The binder covers one face of a β-sheet domain. At its centre runs a target strand, Val13 to Val19, where the greasy side chains of Ile15, Ile17 and Val19 alternate with the polar ones of Glu14, Glu16 and Asn18. Beyond one end lie three lysines, Lys22, Lys26 and Lys40; alongside are Pro70, Ala71 and the aromatic pair Phe73 and Tyr74. The target is the T9SS C-terminal target domain-containing protein from Ignavibacteria, and domains of this family typically direct proteins to the type IX secretion system.

Target sequence: MDFDGSFKFSEAVEIEINVPIKFSLKQNYPNPFNPSTTIKFSIPIAEFVALKIYDVLGSEVATLVNEEKPAGFYEVKFDASNLVSGFYFYRLQTGSFVETKKMMLVK

The binder is a minibinder of 74 residues. Its first strand pairs with the target strand through backbone hydrogen bonds, its C-terminal helix lies over the isoleucines, and its N-terminal loop reaches toward the lysines.

Starting binder sequence: DYYYEDDYETFRVVFYRDKDGEYYARLYNKNTGERYYVRVDKNGRLIDRDASAMIRNIFKYNRDAFLEAVKKLQ

Predicted starting complex, target first:
């Protein structure tokens, strides 16, 4: 071995990646919120992903994601400036996973 | 009572170029200790055809990071 056994920056490049191993939908933060909150979720495989917001009557009031997403971790900001205070639901739906959580808008 | 930080595994990925100009990647799963060695092209794309589905997905879904890393070898 003609070198001292250490990697030099010009000969190797190291990075770290996180690989999600399951679907998840996190509780929004902040909660309660005014007027913005962040929703986090994870996708372990590429799928079509819908993340939608509903009011207590079940009416869709927003669509935050409606497209195919690769495996990964996601953060999506929701701005409720034009909505009234109250409870709202957010639902993450893919071909393999469905989960709904509640959030509280307090203006 | 736990945050969802255990929803993922963390890989250390090292790209290097040998004396003949061929590119390689070593992947180390920090959670399991498993190690993987694969050949890649100059753009950090996986060229080993017999790599597992997990390895193929890692290279498919981290294209921007891997491309940027391999560019630093050039």
């Amino acid at each position: 071995m003609d070198f001292d056994g250490s990697f030099k920056f010009s000969e190797a490049v190291e990075i770290e990646i996180n690989v999600p191993i399951k679907f998840s939908l996190k509780q929004n933060y902040p909660n309660p919120f005014n007027p913005s909150t962040t929703i986090k979720f994870s996708i372990p495989i590429a799928e079509f992903v819908a993340l939608k917001i509903y009011d207590v009557l079940g009416s869709e009031v927003a669509t935050l994601v409606n497209e195919e997403k690769p495996a990964g971790f996601y953060e999506v900001k929701f701005d409720a400036s034009n909505l009234v205070s109250g409870f709202y639901f957010y639902r993450l739906q893919t071909g393999s996973f469905v989960e709904t959580k509640k959030m509280m808008l307090v203006k | 009572d736990y945050y969802y930080e255990d929803d993922y595994e963390t890989f250390r990925v090292v790209f290097y170029r040998d004396k003949d100009g061929e590119y390689y990647a070593r992947l180390y799963n920090k959670n399991t200790g498993e190690r993987y060695y694969v050949r890649v092209d100059k753009n950090g794309r996986l060229i080993d055809r017999d790599a597992s589905a997990m390895i193929r997905n890692i290279f498919k879904y981290n294209r921007d990071a891997f491309l940027e890393a391999v560019k630093k070898l050039q």

Every structure and every change in binding described here is a model's prediction; none has been measured. Each mutant is compared with the template, the best design up to that point, which at first is the starting design.

### Mutant 1: positions 11 and 16

The substitutions are tryptophan in place of Phe11 and glutamine in place of Tyr16, both on the binder's first strand. Phe11 packs against target Ile17 and Val19 and pairs with Ile17 through the backbone; Tyr16 rests on target Ala12.

When the pair is introduced into the template, predicted binding holds about steady, and the template is kept. Trp11 and Gln16 make the same contacts as their predecessors. Tryptophan is also large and aromatic, which probably lets it serve on the same greasy patch.

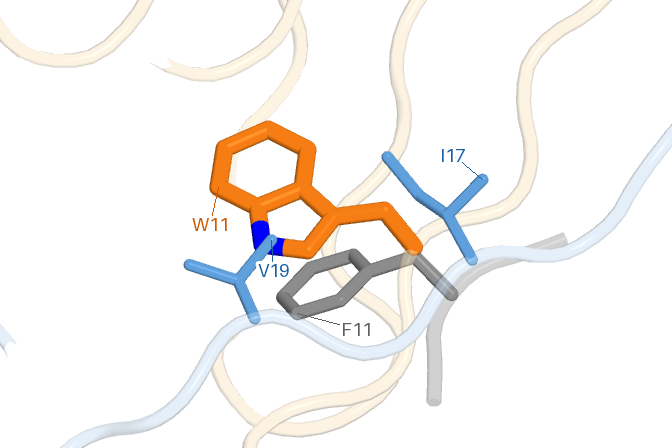
Tryptophan (orange) in place of binder Phe11 (gray), beside target Ile17 and Val19 (blue). The close-ups each come from a single predicted structure, whose polar contacts are dashed; the text counts only contacts that most of the models share.

### Mutant 2: positions 12 and 14

Here glutamate stands in place of Arg12 and alanine in place of Val14. Both old residues pack on target Glu14, and Arg12 also forms a salt bridge with it.

The mutant's engagement with the target likely remains about as it was, so the template does not change. Glu12 now sits near target Glu14 and Glu16, an unfavorable meeting of like charges. Elsewhere, however, binder Arg26 gains a salt bridge with Glu14, which may offset the loss.

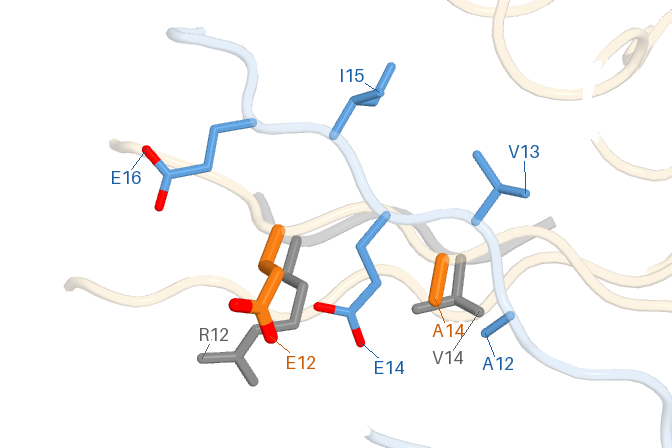
Glutamate in place of binder Arg12 and alanine in place of Val14, near target residues Ala12 to Glu16.

### Mutant 3: positions 13, 14, 15 and 61

Four substitutions come together: arginine in place of Val13, asparagine in place of Val14, tyrosine in place of Phe15, and leucine in place of Tyr61. Val13 packs on target Ile17 and pairs with Ile15 through the backbone; Val14 packs on Glu14; Phe15 pairs with Val13. On the helix, Tyr61 packs against Pro70 and Ala71.

In this model, the set appears to leave the binder far worse at binding the target, and it is set aside. The mutant cannot be placed reliably on the target, so there are no new contacts to read and no way to apportion the loss. One possible contributor is Arg13, which brings charge to a greasy position.

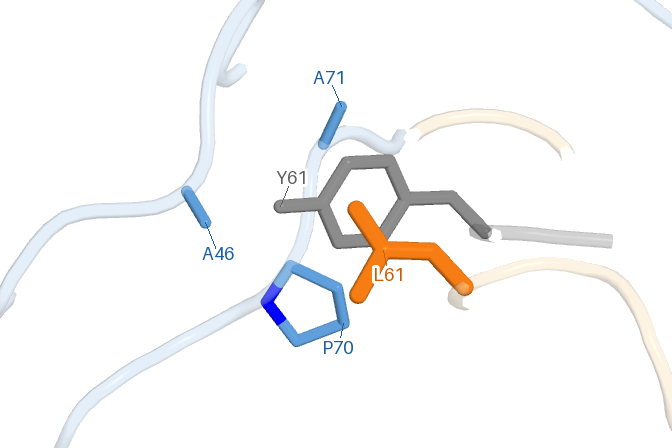
Leucine in place of binder Tyr61, laid onto the earlier design's pose, near target Ala46, Pro70 and Ala71.

### Mutant 4: positions 3 and 7

Both substitutions lie in the N-terminal loop: tryptophan in place of Tyr3, and glutamate in place of Asp7. Tyr3 only grazes target Lys26. Asp7 pairs with Ile21 through the backbone, packs on Lys22, and forms salt bridges with Lys22 and Lys26.

With both in place, the binder is predicted to outperform the template by a large margin, and this mutant becomes the new template. Trp3 now packs across Lys26, Lys40, Phe41, Ser42 and Phe73. Glu7 keeps the backbone pairing and the Lys26 salt bridge, gives up the one to Lys22, and gains a hydrogen bond to Ser24. Tyr61, itself unchanged, adds contacts with Phe73 and Tyr74. The broad aromatic surface of tryptophan probably helps, though the two substitutions are not tested apart.

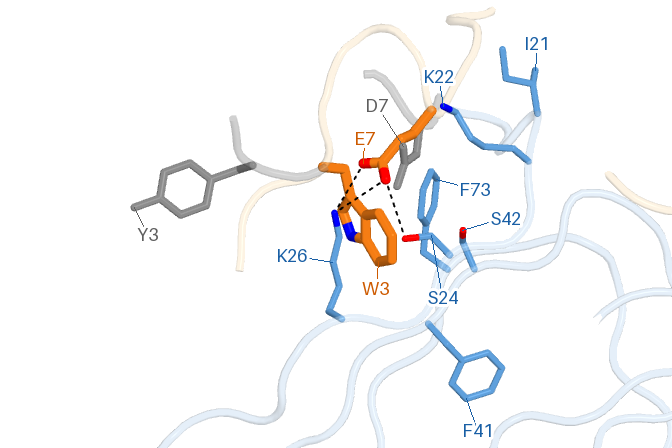
Tryptophan in place of binder Tyr3 and glutamate in place of Asp7, near target Ile21, Lys22, Ser24, Lys26, Phe41, Ser42 and Phe73.

### Mutant 5: positions 1, 7, 30 and 66

Threonine replaces Asp1, arginine replaces Glu7, glutamate replaces Lys30, and tyrosine replaces Phe66. Asp1 lies loosely near target Lys40. Glu7 has the contacts just described, Lys30 forms a salt bridge with Glu16, and Phe66 packs on Ile15 and Ile17.

Against the target, this set makes for a much worse binder by prediction, and the template stands. Again the model finds no dependable placement. Two of the substitutions reverse charges that had been matched, Glu7 against lysine and Lys30 against glutamate, and that repulsion is a likely part of the trouble.

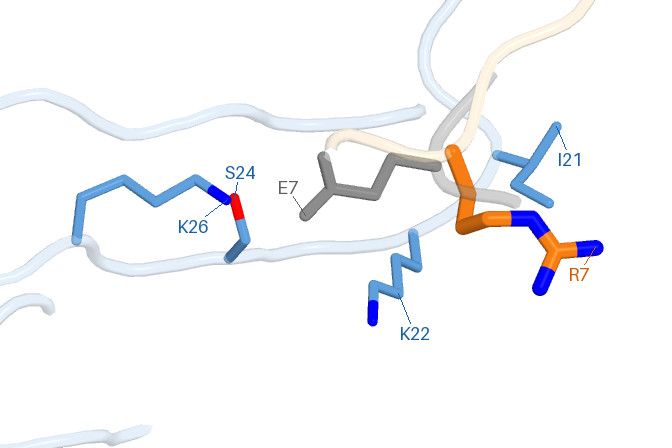
Arginine in place of binder Glu7, near target Ile21, Lys22, Ser24 and Lys26.

### Mutant 6: positions 9 and 11

Two neighbors on the first strand change: glutamine in place of Glu9 and isoleucine in place of Phe11. Glu9 pairs with target Val19 through the backbone and packs on Ile21. Phe11 packs on Ile17 and Val19.

When these are introduced into the template, predicted binding declines, and the template is retained. Both new residues keep the old contacts. What disappears is on the helix, where Tyr61 loses its packing on Gly72 and Phe73 and its hydrogen bond to the backbone of Phe73. The contacts do not show how the strand changes cause this.

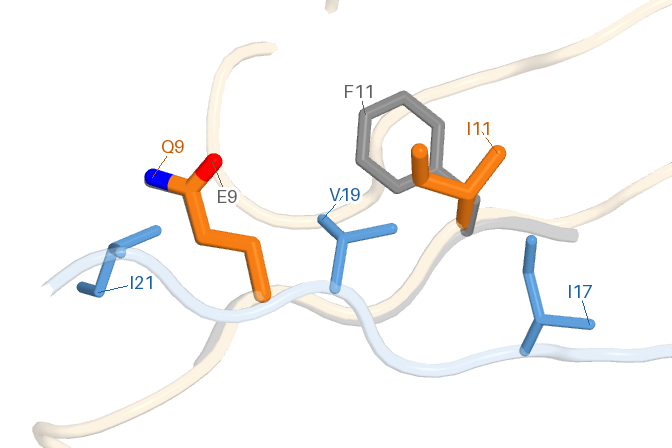
Glutamine in place of binder Glu9 and isoleucine in place of Phe11, near target Ile17, Val19 and Ile21.

### Mutant 7: positions 11 and 58

Tyrosine takes the place of Phe11, and threonine the place of Ile58. Phe11 packs on target Ile17 and Val19; Ile58, on the helix, packs on Val19.

The mutant's predicted engagement with the target likely fades, and the template carries on. Tyr11 reproduces every contact of Phe11, whereas Thr58 scarcely reaches Ile17 and Val19. Threonine is smaller and more polar than isoleucine, a plausible reason for the loss, although Tyr11 cannot be cleared of blame.

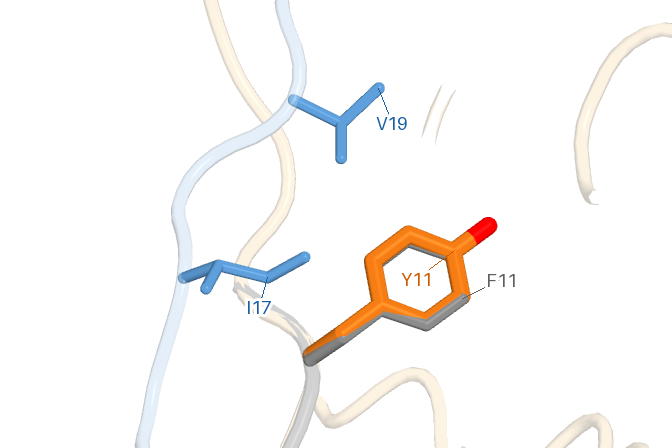
Tyrosine in place of binder Phe11, beside target Ile17 and Val19.

### Mutant 8: positions 7 and 10

The substitutions are valine in place of Glu7 and tryptophan in place of Thr10. Glu7 holds Lys26 by a salt bridge and Ser24 by a hydrogen bond. Thr10 packs on target Glu16 and hydrogen-bonds to Asn18.

In this model, the pair appears to leave the binder far worse at binding the target; the template is unchanged. Val7 keeps its backbone pairing and packs on Lys22, Ser42 and Phe73, but it has no charge to offer Lys26. Trp10 packs on Ile17 and Asn18 without the hydrogen bond, and Tyr61 loses several contacts. Losing the charge at position 7 probably costs something, but its share is unknown.

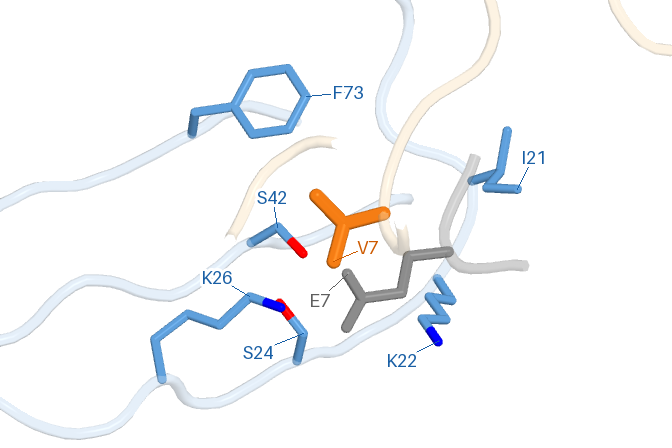
Valine in place of binder Glu7, near target Ile21, Lys22, Ser24, Lys26, Ser42 and Phe73.

### Mutant 9: positions 9, 17, 19 and 73

Methionine replaces Glu9, isoleucine replaces Arg17, phenylalanine replaces Lys19, and methionine replaces Leu73. Glu9 packs on target Ile21, Arg17 grazes Phe9, Lys19 packs on Phe7, and Leu73 packs on Glu11, Ala12 and Val13.

With all four in place, the binder is predicted to fall far short of the template, which remains. Met9 keeps the contacts of Glu9, but Phe19 leaves Phe7, Met73 holds only Val13, and Tyr61 again lets go of Gly72 and Phe73. These scattered losses fit a weaker predicted interface without singling out a culprit.

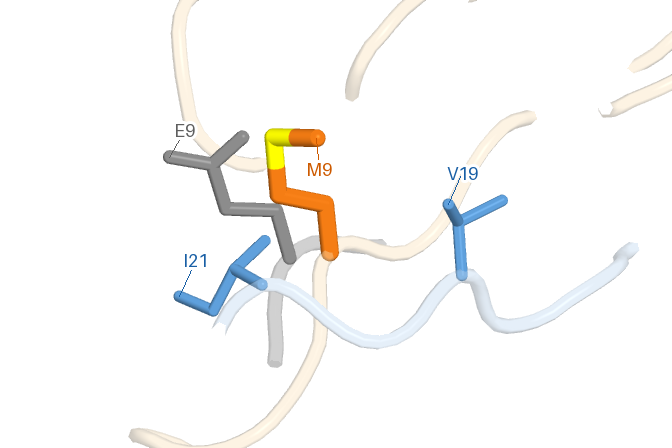
Methionine in place of binder Glu9, near target Val19 and Ile21.

### Mutant 10: positions 30 and 61

Histidine stands in place of Lys30 and leucine in place of Tyr61. Lys30 forms a salt bridge with target Glu16. Tyr61 packs on Gly72, Phe73 and Tyr74 and hydrogen-bonds to the backbone of Phe73.

Against the target, the pair makes for a worse binder by prediction, so the template stays. His30 still hydrogen-bonds to Glu16. Leu61 merely skims Pro70, Ala71, Gly72 and Tyr74. Leucine has neither an aromatic ring nor a hydroxyl, which likely explains why it cannot replace tyrosine's contacts here.

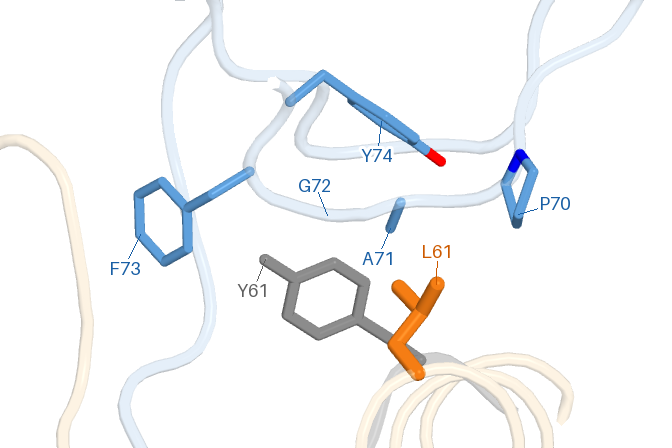
Leucine in place of binder Tyr61, near target Pro70, Ala71, Gly72, Phe73 and Tyr74.

### Mutant 11: positions 7 and 11

Aspartate replaces Glu7, and methionine replaces Phe11. Glu7 makes its salt bridge with target Lys26 and hydrogen bond to Ser24; Phe11 packs on Ile17 and Val19.

When both enter the template, predicted binding declines sharply, and they are not kept. Asp7 forms salt bridges with both Lys22 and Lys26 but loses Ser24 and the packing on Lys22. Met11 packs only on Val19, and Tyr61 loses Tyr74. Aspartate's shorter side chain may be part of the reason, since charge alone is preserved.

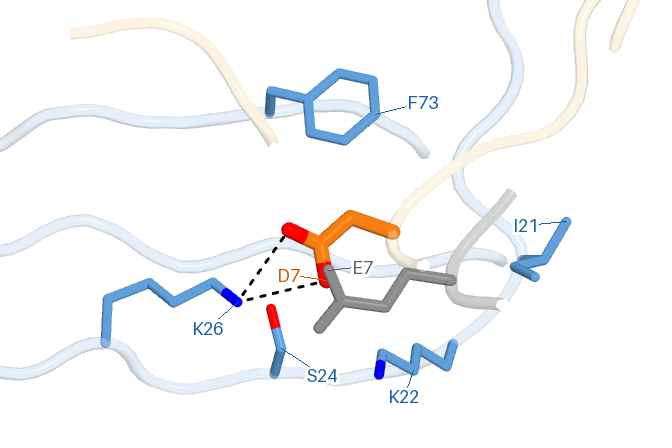
Aspartate in place of binder Glu7, near target Ile21, Lys22, Ser24, Lys26 and Phe73.

### Mutant 12: positions 4, 6, 9 and 19

The set is serine in place of Tyr4, glutamate in place of Asp6, leucine in place of Glu9, and arginine in place of Lys19. Tyr4 only brushes target Lys26, Asp6 forms a salt bridge with Lys22, Glu9 packs on Ile21, and Lys19 packs on Phe7.

The mutant's predicted engagement likely fades badly, and the template is kept. Glu6 no longer holds Lys22 in a salt bridge, Ser4 and Arg19 have no lasting contact, and Tyr61 loses Gly72 and Phe73. Leu9 keeps the contacts of Glu9. The missing salt bridge is a reasonable contributor, but four changes blur the picture.

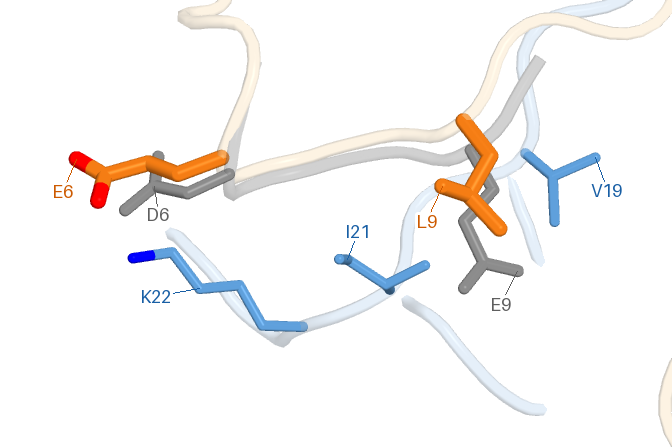
Glutamate in place of binder Asp6 and leucine in place of Glu9, near target Val19, Ile21 and Lys22.

### Mutant 13: positions 11, 17, 40 and 57

Isoleucine replaces Phe11, lysine replaces Arg17, isoleucine replaces Val40, and serine replaces Asn57. Phe11 packs on target Ile17 and Val19, Arg17 grazes Phe9, and Val40 touches nothing on the target. Asn57 packs on Pro70 and Ala71 and hydrogen-bonds to the backbone of Ala71.

In this model, the set appears to leave the binder about as good at binding the target as before, and the template does not change. Ile11 keeps its contacts, and Ser57 keeps the hydrogen bond but not the packing. Phe15 gains packing on Ile15. Isoleucine is also greasy, so it probably suits the patch at position 11 well enough.

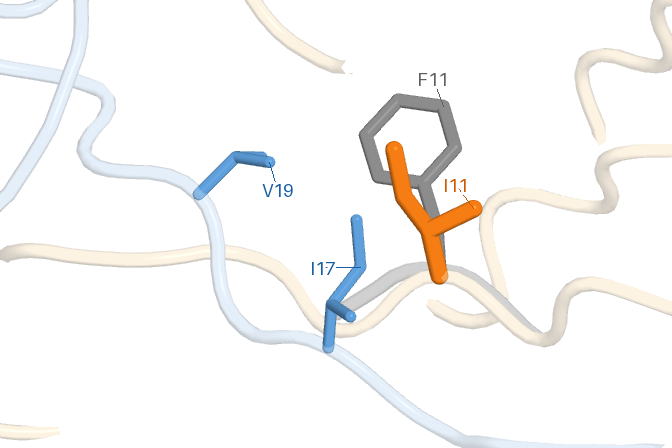
Isoleucine in place of binder Phe11, beside target Ile17 and Val19.

### Mutant 14: positions 6 and 9

Glutamine takes the place of Asp6, and valine the place of Glu9. Asp6 forms a salt bridge with target Lys22; Glu9 pairs with Val19 and packs on Ile21.

With the two in place, the binder is predicted to underperform the template by a wide margin, and the template stands. Gln6 only brushes Ile21, while Val9 keeps its old contacts. Trp3 stops packing on Lys26, and Glu7 loses Ser24. Both substitutions remove negative charge from the end of the interface near the lysines, which probably weakens the attraction there.

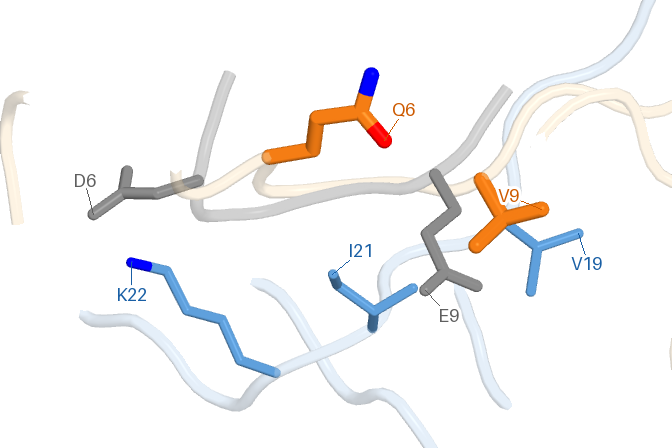
Glutamine in place of binder Asp6 and valine in place of Glu9, near target Val19, Ile21 and Lys22.

### Mutant 15: positions 17 and 72

Both substitutions reverse a charge: glutamate in place of Arg17 and aspartate in place of Lys72. Arg17 only grazes target Phe9, and Lys72 packs on Val13.

Against the target, the pair makes for a nearly unchanged binder by prediction, and the template is retained. Neither new side chain has a lasting contact, while Phe15 gains packing on Val13. The old side chains contributed little contact, so there was probably little to lose.

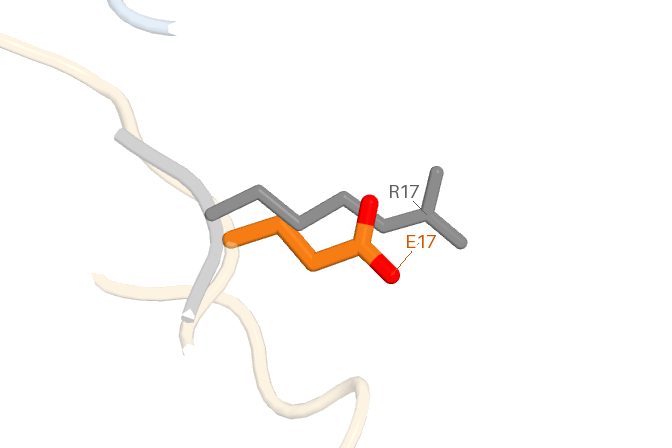
Glutamate in place of binder Arg17, with no target residue close enough to be drawn.

### Mutant 16: positions 3, 11, 69 and 72

Proline replaces Trp3, isoleucine replaces Phe11, tyrosine replaces Ala69, and leucine replaces Lys72. Trp3 packs across target Lys26, Lys40, Phe41, Ser42 and Phe73. Phe11 packs on Ile17 and Val19, Ala69 on Ile15, and Lys72 on Val13.

When the four are introduced into the template, predicted binding declines greatly, and the template goes forward unaltered. Pro3 touches nothing steadily; the Asp6 salt bridge and the Glu7 hydrogen bond to Ser24 also vanish. Tyr69 gains contacts with Val13 and Glu14, evidently without compensating. Losing tryptophan's large aromatic surface is the likeliest reason, though not an isolated one.

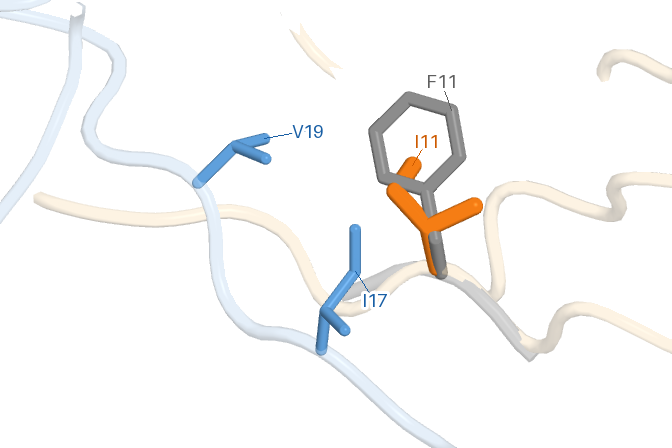
Isoleucine in place of binder Phe11, beside target Ile17 and Val19.

### Mutant 17: positions 9 and 19

Methionine stands in place of Glu9 and tryptophan in place of Lys19. Glu9 pairs with target Val19 and packs on Ile21; Lys19 packs on Phe7.

The mutant's predicted engagement likely fades, again by a large amount, and the template is kept. Met9 retains its contacts, Trp19 has none that last, and Tyr61 loses Gly72 and Phe73. The loss of negative charge at position 9 may matter, but the contacts do not prove it.

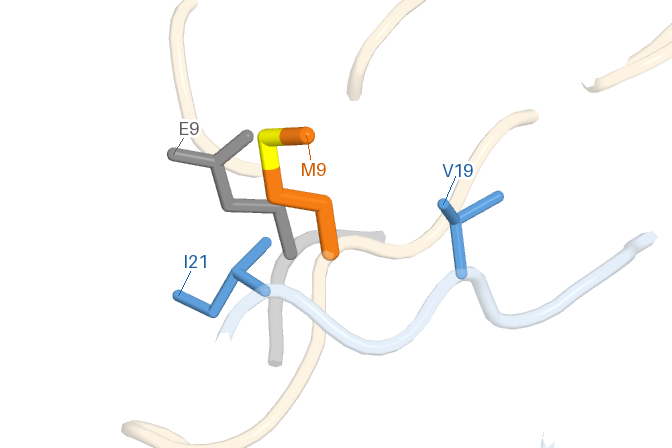
Methionine in place of binder Glu9, near target Val19 and Ile21.

### Mutant 18: positions 1, 16, 62 and 65

Serine replaces Asp1, glutamate replaces Tyr16, tyrosine replaces Asn62, and arginine replaces Ala65. Asp1 lies loosely near target Lys40, Tyr16 packs on Ala12, Asn62 packs on Ile17, and Ala65 barely meets Ile15.

In this model, the set appears to leave the binder better at binding the target, and it becomes the new template. Ser1 hydrogen-bonds to Lys40 through its own backbone, and Glu16 still packs on Ala12. Tyr62 packs on Ile17 and Asn18 and hydrogen-bonds to the backbone of Asn18. Arg65 packs on Ile15 and hydrogen-bonds to the backbone of Glu16. The larger helix side chains, each with a polar end, probably account for much of the gain, but no substitution is tested alone.

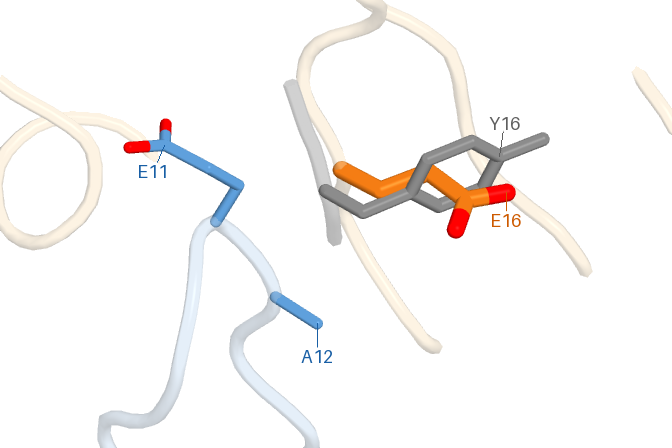
Glutamate in place of binder Tyr16, near target Glu11 and Ala12.

### What this target wants from a binder

The last mutant is the best design overall, and its predicted binding is far better than that of the starting design.

Final binder sequence: SYWYEDEYETFRVVFERDKDGEYYARLYNKNTGERYYVRVDKNGRLIDRDASAMIRNIFKYYRDRFLEAVKKLQ

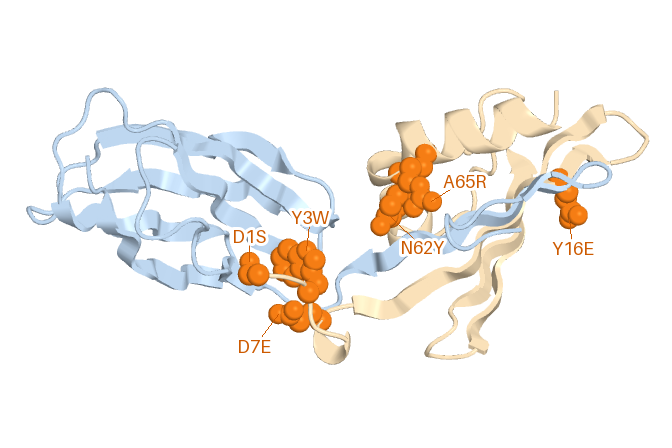
The whole final complex, with the target in pale blue, the binder in pale orange, and the side chains that differ from the start as orange spheres.

The predictions favor a binder that treats this surface as three regions. Near the lysines, they favor a broad aromatic side chain at position 3 and negative charge at positions 6 and 7. Glutamate is the best residue seen at 7; arginine, valine and aspartate all appear in mutants that fare much worse, though always in company. Position 9 also seems to prefer glutamate: glutamine, methionine, leucine and valine each accompany a decline, even though the recorded contacts at that position survive. The reason remains open.

Along the central strand, position 11 needs a greasy side chain to cover Ile17 and Val19, but not necessarily phenylalanine. Tryptophan and isoleucine each appear in a mutant that holds steady, and isoleucine's poorer showings come with other changes. On the helix, isoleucine at 58 looks preferable to threonine, with the same caution.

The helix also gains from side chains that combine packing with a hydrogen bond to the target's backbone. Tyr61 does this at Phe73, and leucine there accompanies a decline both times it is tried. Tyr62 and Arg65 do likewise at Asn18 and Glu16, within a set that improves the prediction.

The edges are more forgiving. Positions 16, 17 and 72 accept changes of charge or polarity in mutants that hold steady or improve. What the predictions advise against is removing negative charge beside the lysines, giving up the aromatic contacts at positions 3 and 61, or assuming that a residue is dispensable because its replacement keeps the same contacts.